Researcher: The target is a ClpX-type ZB domain-containing protein from Acidobacteriota.

Target sequence: MAGQSAEPTPAFHSKVPAGPLPATLDPAQFDNPIVQNAYAKAAKVKKVLYQQPCYCHCDRGFGHGSLLDCFAGKHGSVCDVCIKEAFYSYEQTKKKKTAAQIRTGIVNGEWQKVDVSKYETYPPQP

Starting nanobody, numbered sequentially: QVQLQESGGGLVQPGGSLRLSCAASGSHSMSGASGWYRQTPGNQRELVATIGIGGLKFYADSLKGRFTISRENAENTVYLQMNSLKPEDTAIYYCKYILLDDYDSLDDYWGQGTQVTVSS

Co-folded model of the target and the binder:
């Protein structure tokens, strides 16, 4: 893609809404432990995910408003990008990063380096 | 409508290898994830391996690097290379495709299964 630095950032919300956020799907409906972990972690950081773009470009394809929408539906269960961005967001939240700091990392492609092998057992071991 | 054709099963001695294939046809869209499952009598199907839209792979722990999932997108075919086979790998192996349709919903498709028997 020519001019990648000029490519618009996918849709996200800069602030958490006053009302409730959509529910994420129950991990129990999936049988792949990586997917189960992605949905479980997404549920823990919904406010952060609401504020993140998704580089699968589901905003253009399915009208998603942010990364959170991928986990309110089943799209996150088949999409590598959604999964890695959710894990990235969870890991950075545990490191006390703000949603804006996490978004800067996602825009810079840092989610691509997530080690998915850490999430191959569900439920996670203590 | 998607039709799945599995092949490559059979009888093999412990330590041997087999390559399973699952070819998909008849789909409007082939966007989605694929996987292999196996089932022994009296038990639930268990996940063996998956490959996501972007190539992200998962393997069940019991395989310990003995199996490799791969996909040939030009042929709409997913493969399972099984090496160092053990008697406990004896099962019916099913392929599964999870496809995103035109309405942003997922449809599950299953093959009919292919028998793998590991016996001396």

Modeller: All structures and binding effects here come from model predictions, and none is an experimental finding.

Researcher: The first variant swaps L to I at position 106, in the binder's CDR3. How does it fare?

Modeller: It scores level with the start, which remains the running best. L106 lies against the target's K74 and V78, while isoleucine keeps only K74. The binder's L100 picks up V78, which may offset the loss.

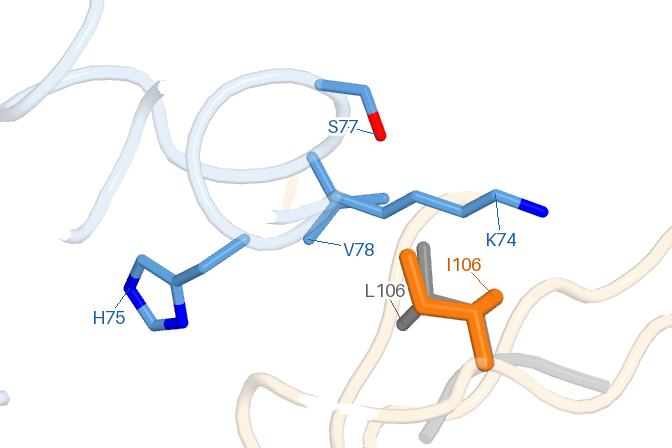
L to I at binder position 106 near target K74, H75, S77 and V78, with the old side chain gray, the new one orange and target residues blue. In every panel, a dashed line is a polar contact in that particular model; the description keeps to bonds found in a majority of the models.

Researcher: What about three CDR2 swaps together: I to L at position 53, G to K at 54, and F to V at 58?

Modeller: That is a far poorer predicted binder, and it is dropped. In the running best, I53 rests on the target's V78 and hydrogen-bonds to it backbone to backbone. The backbone of G54 bonds to target D80, and F58 covers target N32, P33, I34 and E120. The variant has no reliable placement, and no single swap can be blamed.

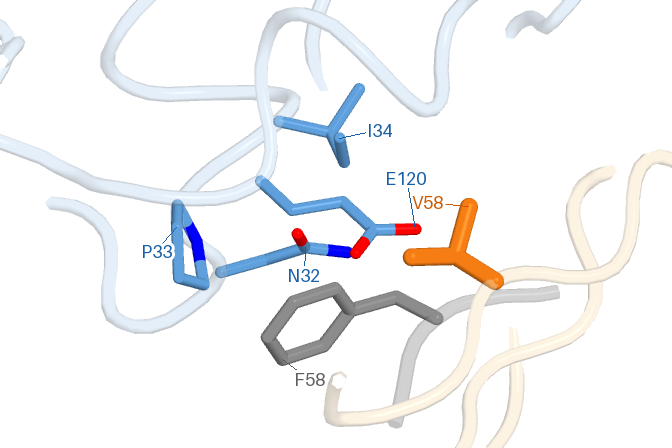
F to V at position 58, with target N32, P33, I34 and E120.

Researcher: And G to D at position 52, also in CDR2?

Modeller: The score is essentially unchanged, so the glycine stays. It only grazes the target's V78 and D80. Aspartate presses against both and hydrogen-bonds to the D80 backbone, but it puts two negative charges close together, and binder G54, G55 and L56 lose their backbone bonds to D80. The gains and losses seem to cancel.

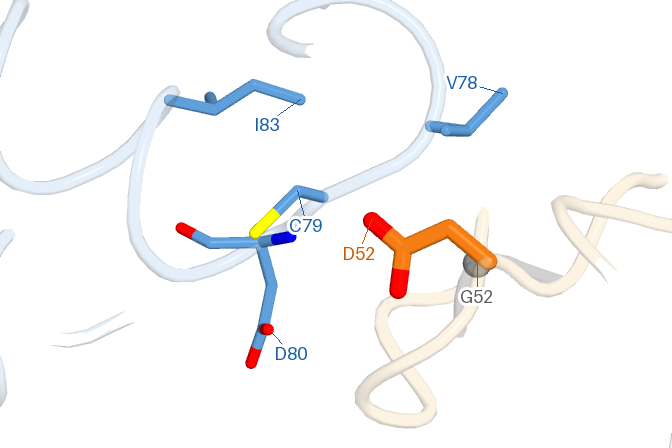
G to D at position 52, with target V78, C79, D80 and I83.

Researcher: How does L to M at position 56, in the same loop, compare?

Modeller: It ties with the running best and is not kept. Like leucine, methionine sits against the target's D80, I83 and V116 and bonds to D80 through its backbone. One flexible, nonpolar side chain apparently substitutes for the other.

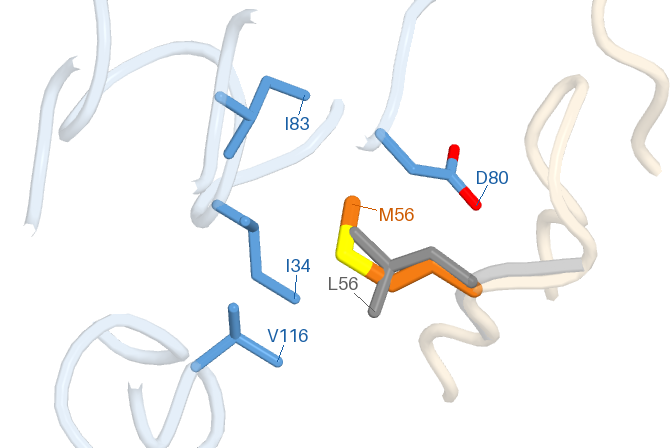
L to M at position 56, with target I34, D80, I83 and V116.

Researcher: What happens with F to R at position 58?

Modeller: It scores far below the running best and is discarded. The prediction no longer settles on a binding position. Arginine could in principle pair with the target's E120, but it probably cannot replace a flat, nonpolar ring over P33 and I34.

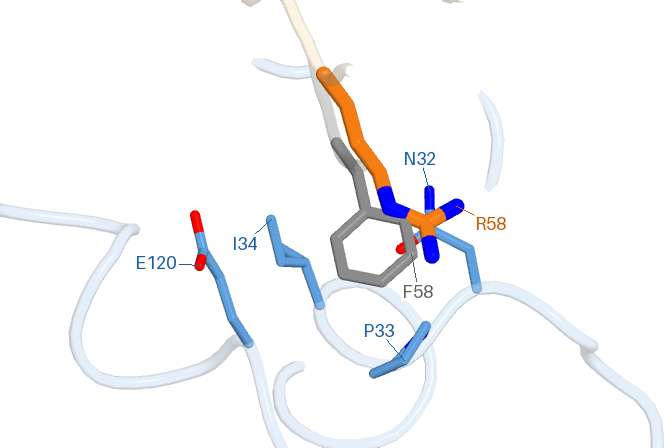
F to R at position 58, with target N32, P33, I34 and E120.

Researcher: Next is G to D at position 55, in CDR2.

Modeller: Predicted binding hardly moves, and the running best stands. G55 makes a backbone hydrogen bond to the target's D80, whereas aspartate has no lasting contact with the target. That particular bond appears dispensable.

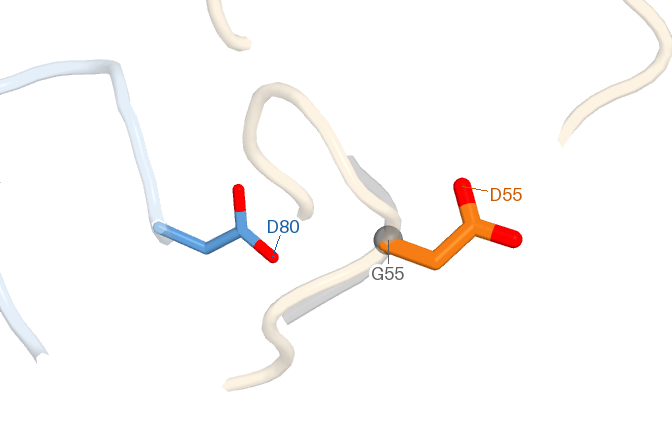
G to D at position 55, with target D80.

Researcher: And M to R at position 30, in CDR1?

Modeller: This is a better predicted binder and becomes the running best. Methionine makes no consistent contact, while arginine reaches the target's F62. Its long chain and flat, charged tip suit an aromatic ring, which may explain the gain.

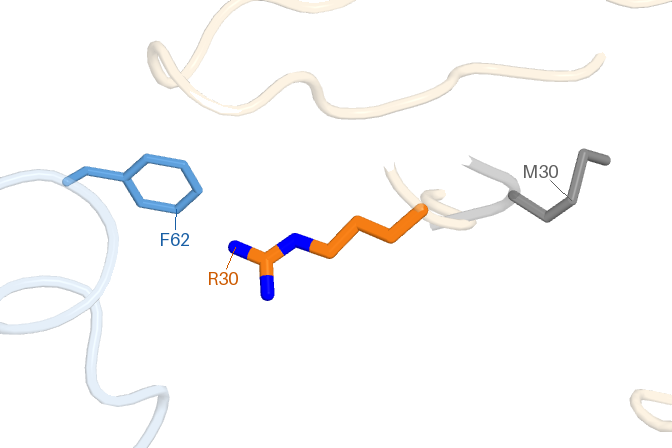
M to R at position 30, with target F62.

Researcher: With R30 in place, what about L to Y at position 56, F to V at 58, and I to L at 98, in CDR3?

Modeller: The combination falls far below the running best and is set aside. It alters the contacts of L56 with target D80 and V116, of F58 with the patch around P33, and of I98 with V78. No dependable complex emerges. Losing the ring at 58 is a plausible cause, but the swaps are not separated.

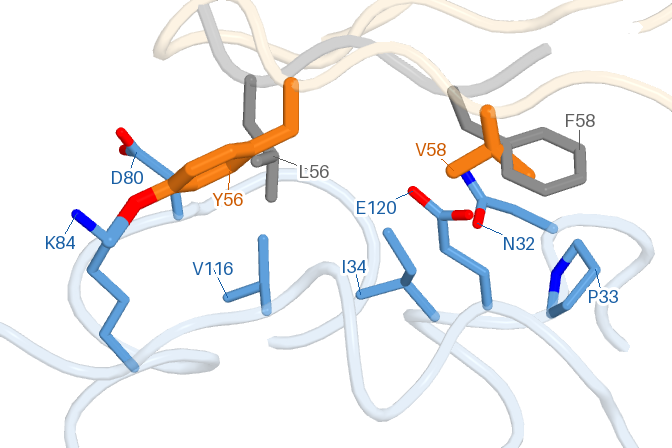
L to Y at position 56 and F to V at 58, with target N32, P33, I34, D80, K84, V116 and E120.

Researcher: What does F to L at position 58 do alone?

Modeller: It makes a much poorer predicted binder, so phenylalanine stays. The nanobody again lacks a trustworthy placement. Since leucine is also hydrophobic, the surface formed by the target's N32, P33, I34 and E120 seems to need the breadth of an aromatic ring.

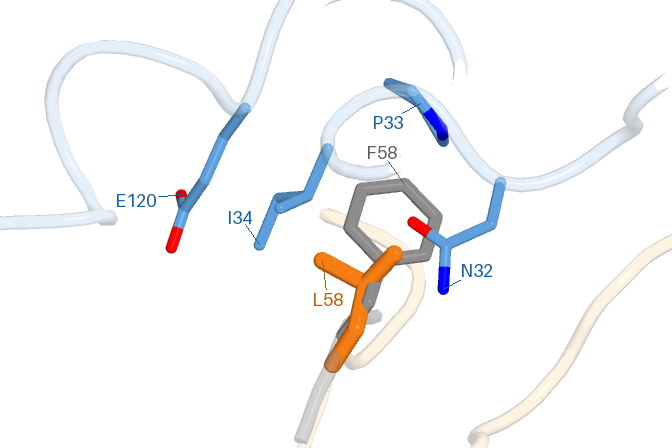
F to L at position 58, with target N32, P33, I34 and E120.

Researcher: Now take G to T at position 54 in CDR2, with D to E at 102 and L to V at 106 in CDR3.

Modeller: That variant scores above the running best and replaces it, with all three swaps carried forward. T54 retains glycine's backbone bond to the target's D80, and adds packing and a side-chain hydrogen bond, as a hydroxyl can beside a carboxylate. Position 102 only brushes target F62 before and after, and V106 keeps K74 but gives up V78.

Elsewhere, binder I53 loses its backbone pairing with V78 but gains contact with C79 and a backbone bond to D80. Binder L100 reaches H75, and R30 leaves F62. T54 may contribute, but credit belongs to the set.

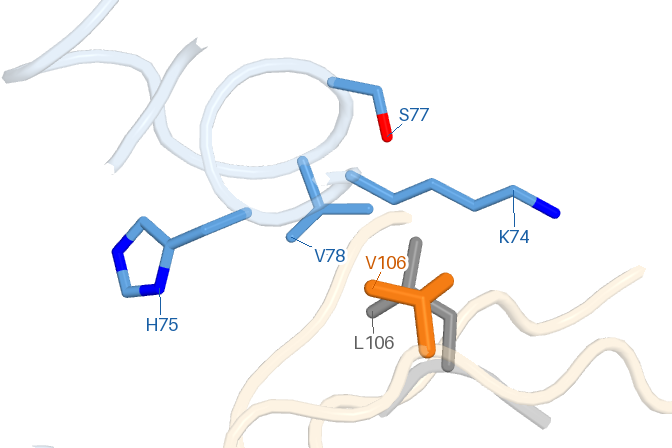
L to V at position 106, with target K74, H75, S77 and V78.

Researcher: What about L to K at position 56?

Modeller: Its score is far below the running best, and leucine is retained. L56 lies against the target's D80 and V116, while the lysine variant cannot be placed with any certainty. Given that methionine is tolerated, the likely problem is a charge at a partly nonpolar site, even with acidic D80 nearby.

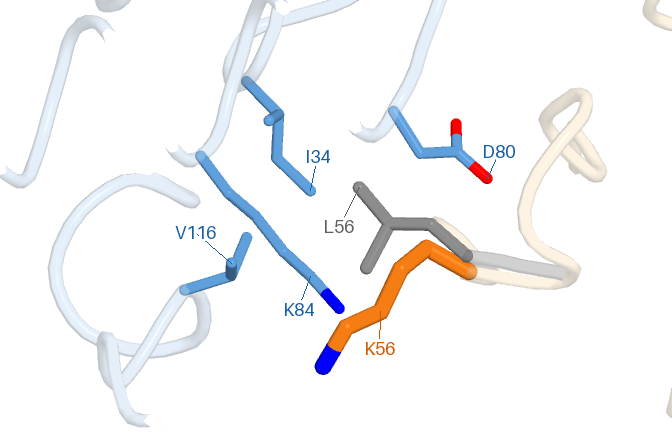
L to K at position 56, laid onto the earlier design's pose, with target I34, D80, K84 and V116.

Researcher: And G to F at position 52?

Modeller: This is a far better predicted binder, and the new running best. Where glycine just skims the target's D80, the ring nestles against V35, V78, D80 and I83. Binder I53 regains its backbone pairing with V78, though binder D104 loses a hydrogen bond to H75. Phenylalanine probably fills a largely hydrophobic hollow that glycine leaves empty and aspartate suits poorly.

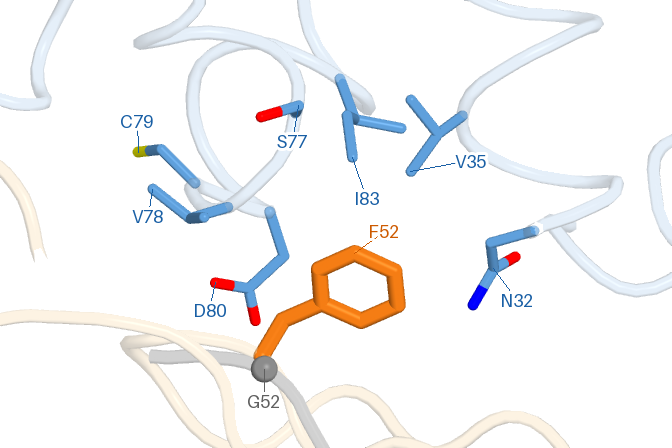
G to F at position 52, with target N32, V35, S77, V78, C79, D80 and I83.

Researcher: From there, how does F to I at position 52 fare?

Modeller: It lands far below the running best, so F52 stays. Isoleucine touches the target's V78, C79 and D80 but misses V35 and I83. Binder I53 also loses C79, and L100 loses H75 and V78. A new salt bridge from binder K96 to target D31 and a restored bond from D104 to H75 do not compensate. The ring's reach seems to matter.

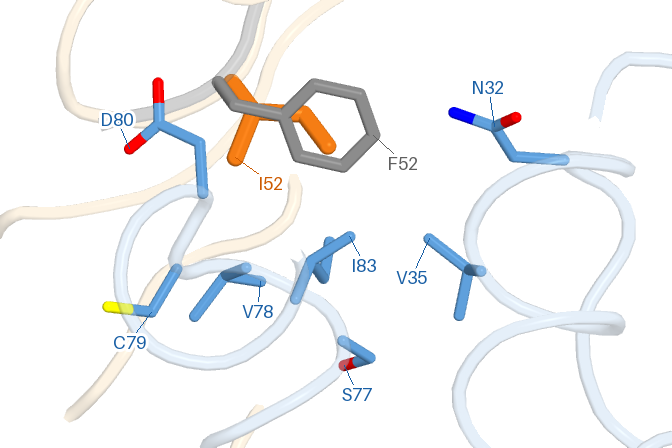
F to I at position 52, with target N32, V35, S77, V78, C79, D80 and I83.

Researcher: What about I to R at position 53?

Modeller: The two score about alike, and isoleucine is kept. Arginine preserves the backbone bonds to the target's V78 and D80 and the contact with C79. It stops packing against V78, while binder F52 gains I34. This position appears to work mainly through its backbone.

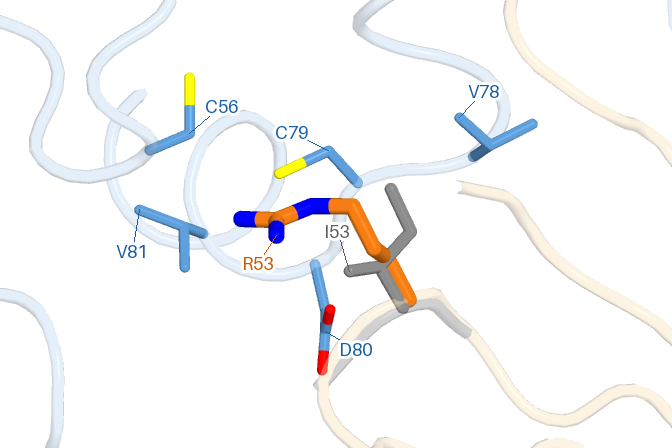
I to R at position 53, with target C56, V78, C79, D80 and V81.

Researcher: And F to Y at position 58?

Modeller: Predicted binding is about the same, so the running best is unchanged. Tyrosine covers the target's N32, P33, I34 and E120 just as phenylalanine does. That supports the ring as the important feature, with no evident benefit from the hydroxyl.

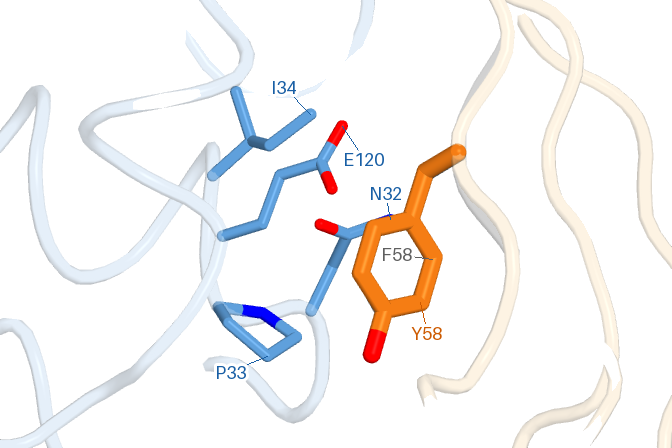
F to Y at position 58, with target N32, P33, I34 and E120.

Researcher: Which design is best overall?

Modeller: The one carrying R30, F52, T54, E102 and V106. It is a far better predicted binder than the start, with a confidently modelled interface.

Final sequence: QVQLQESGGGLVQPGGSLRLSCAASGSHSRSGASGWYRQTPGNQRELVATIFITGLKFYADSLKGRFTISRENAENTVYLQMNSLKPEDTAIYYCKYILLDEYDSVDDYWGQGTQVTVSS

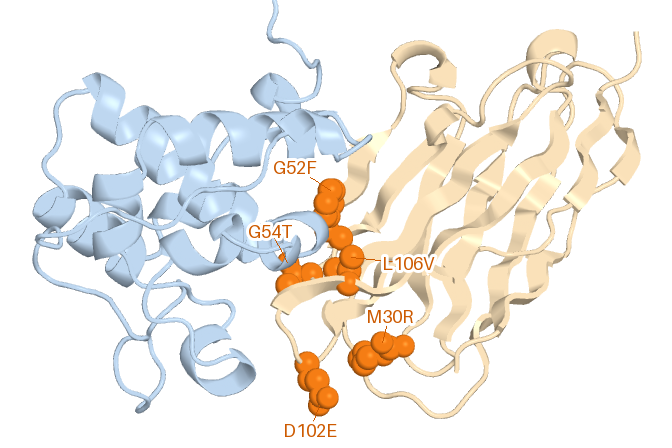
The whole final complex, with the target pale blue, the binder pale orange and side chains that differ from the start as orange spheres.

Researcher: So what does this target want from a binder?

Modeller: The predictions favor two aromatic anchors in CDR2: phenylalanine at 52, against target V35, V78, D80 and I83, and phenylalanine or tyrosine at 58, over N32, P33, I34 and E120. Between them, the backbone of 53 to 56 bonds to D80, joined by the T54 side chain. Position 56 suits leucine or methionine, while 53 and 55 are more forgiving.

Around this core, binder A33, I98 and L100 cover V78, and V106 meets K74. Binder Y37 and T50 hydrogen-bond to D31 and N32, and K64 pairs with E120. Arginine at 30 is favored on its own, though its F62 contact does not persist.

The predictions argue against replacing the ring at 52 with isoleucine, replacing the ring at 58 with leucine or arginine, and putting lysine at 56.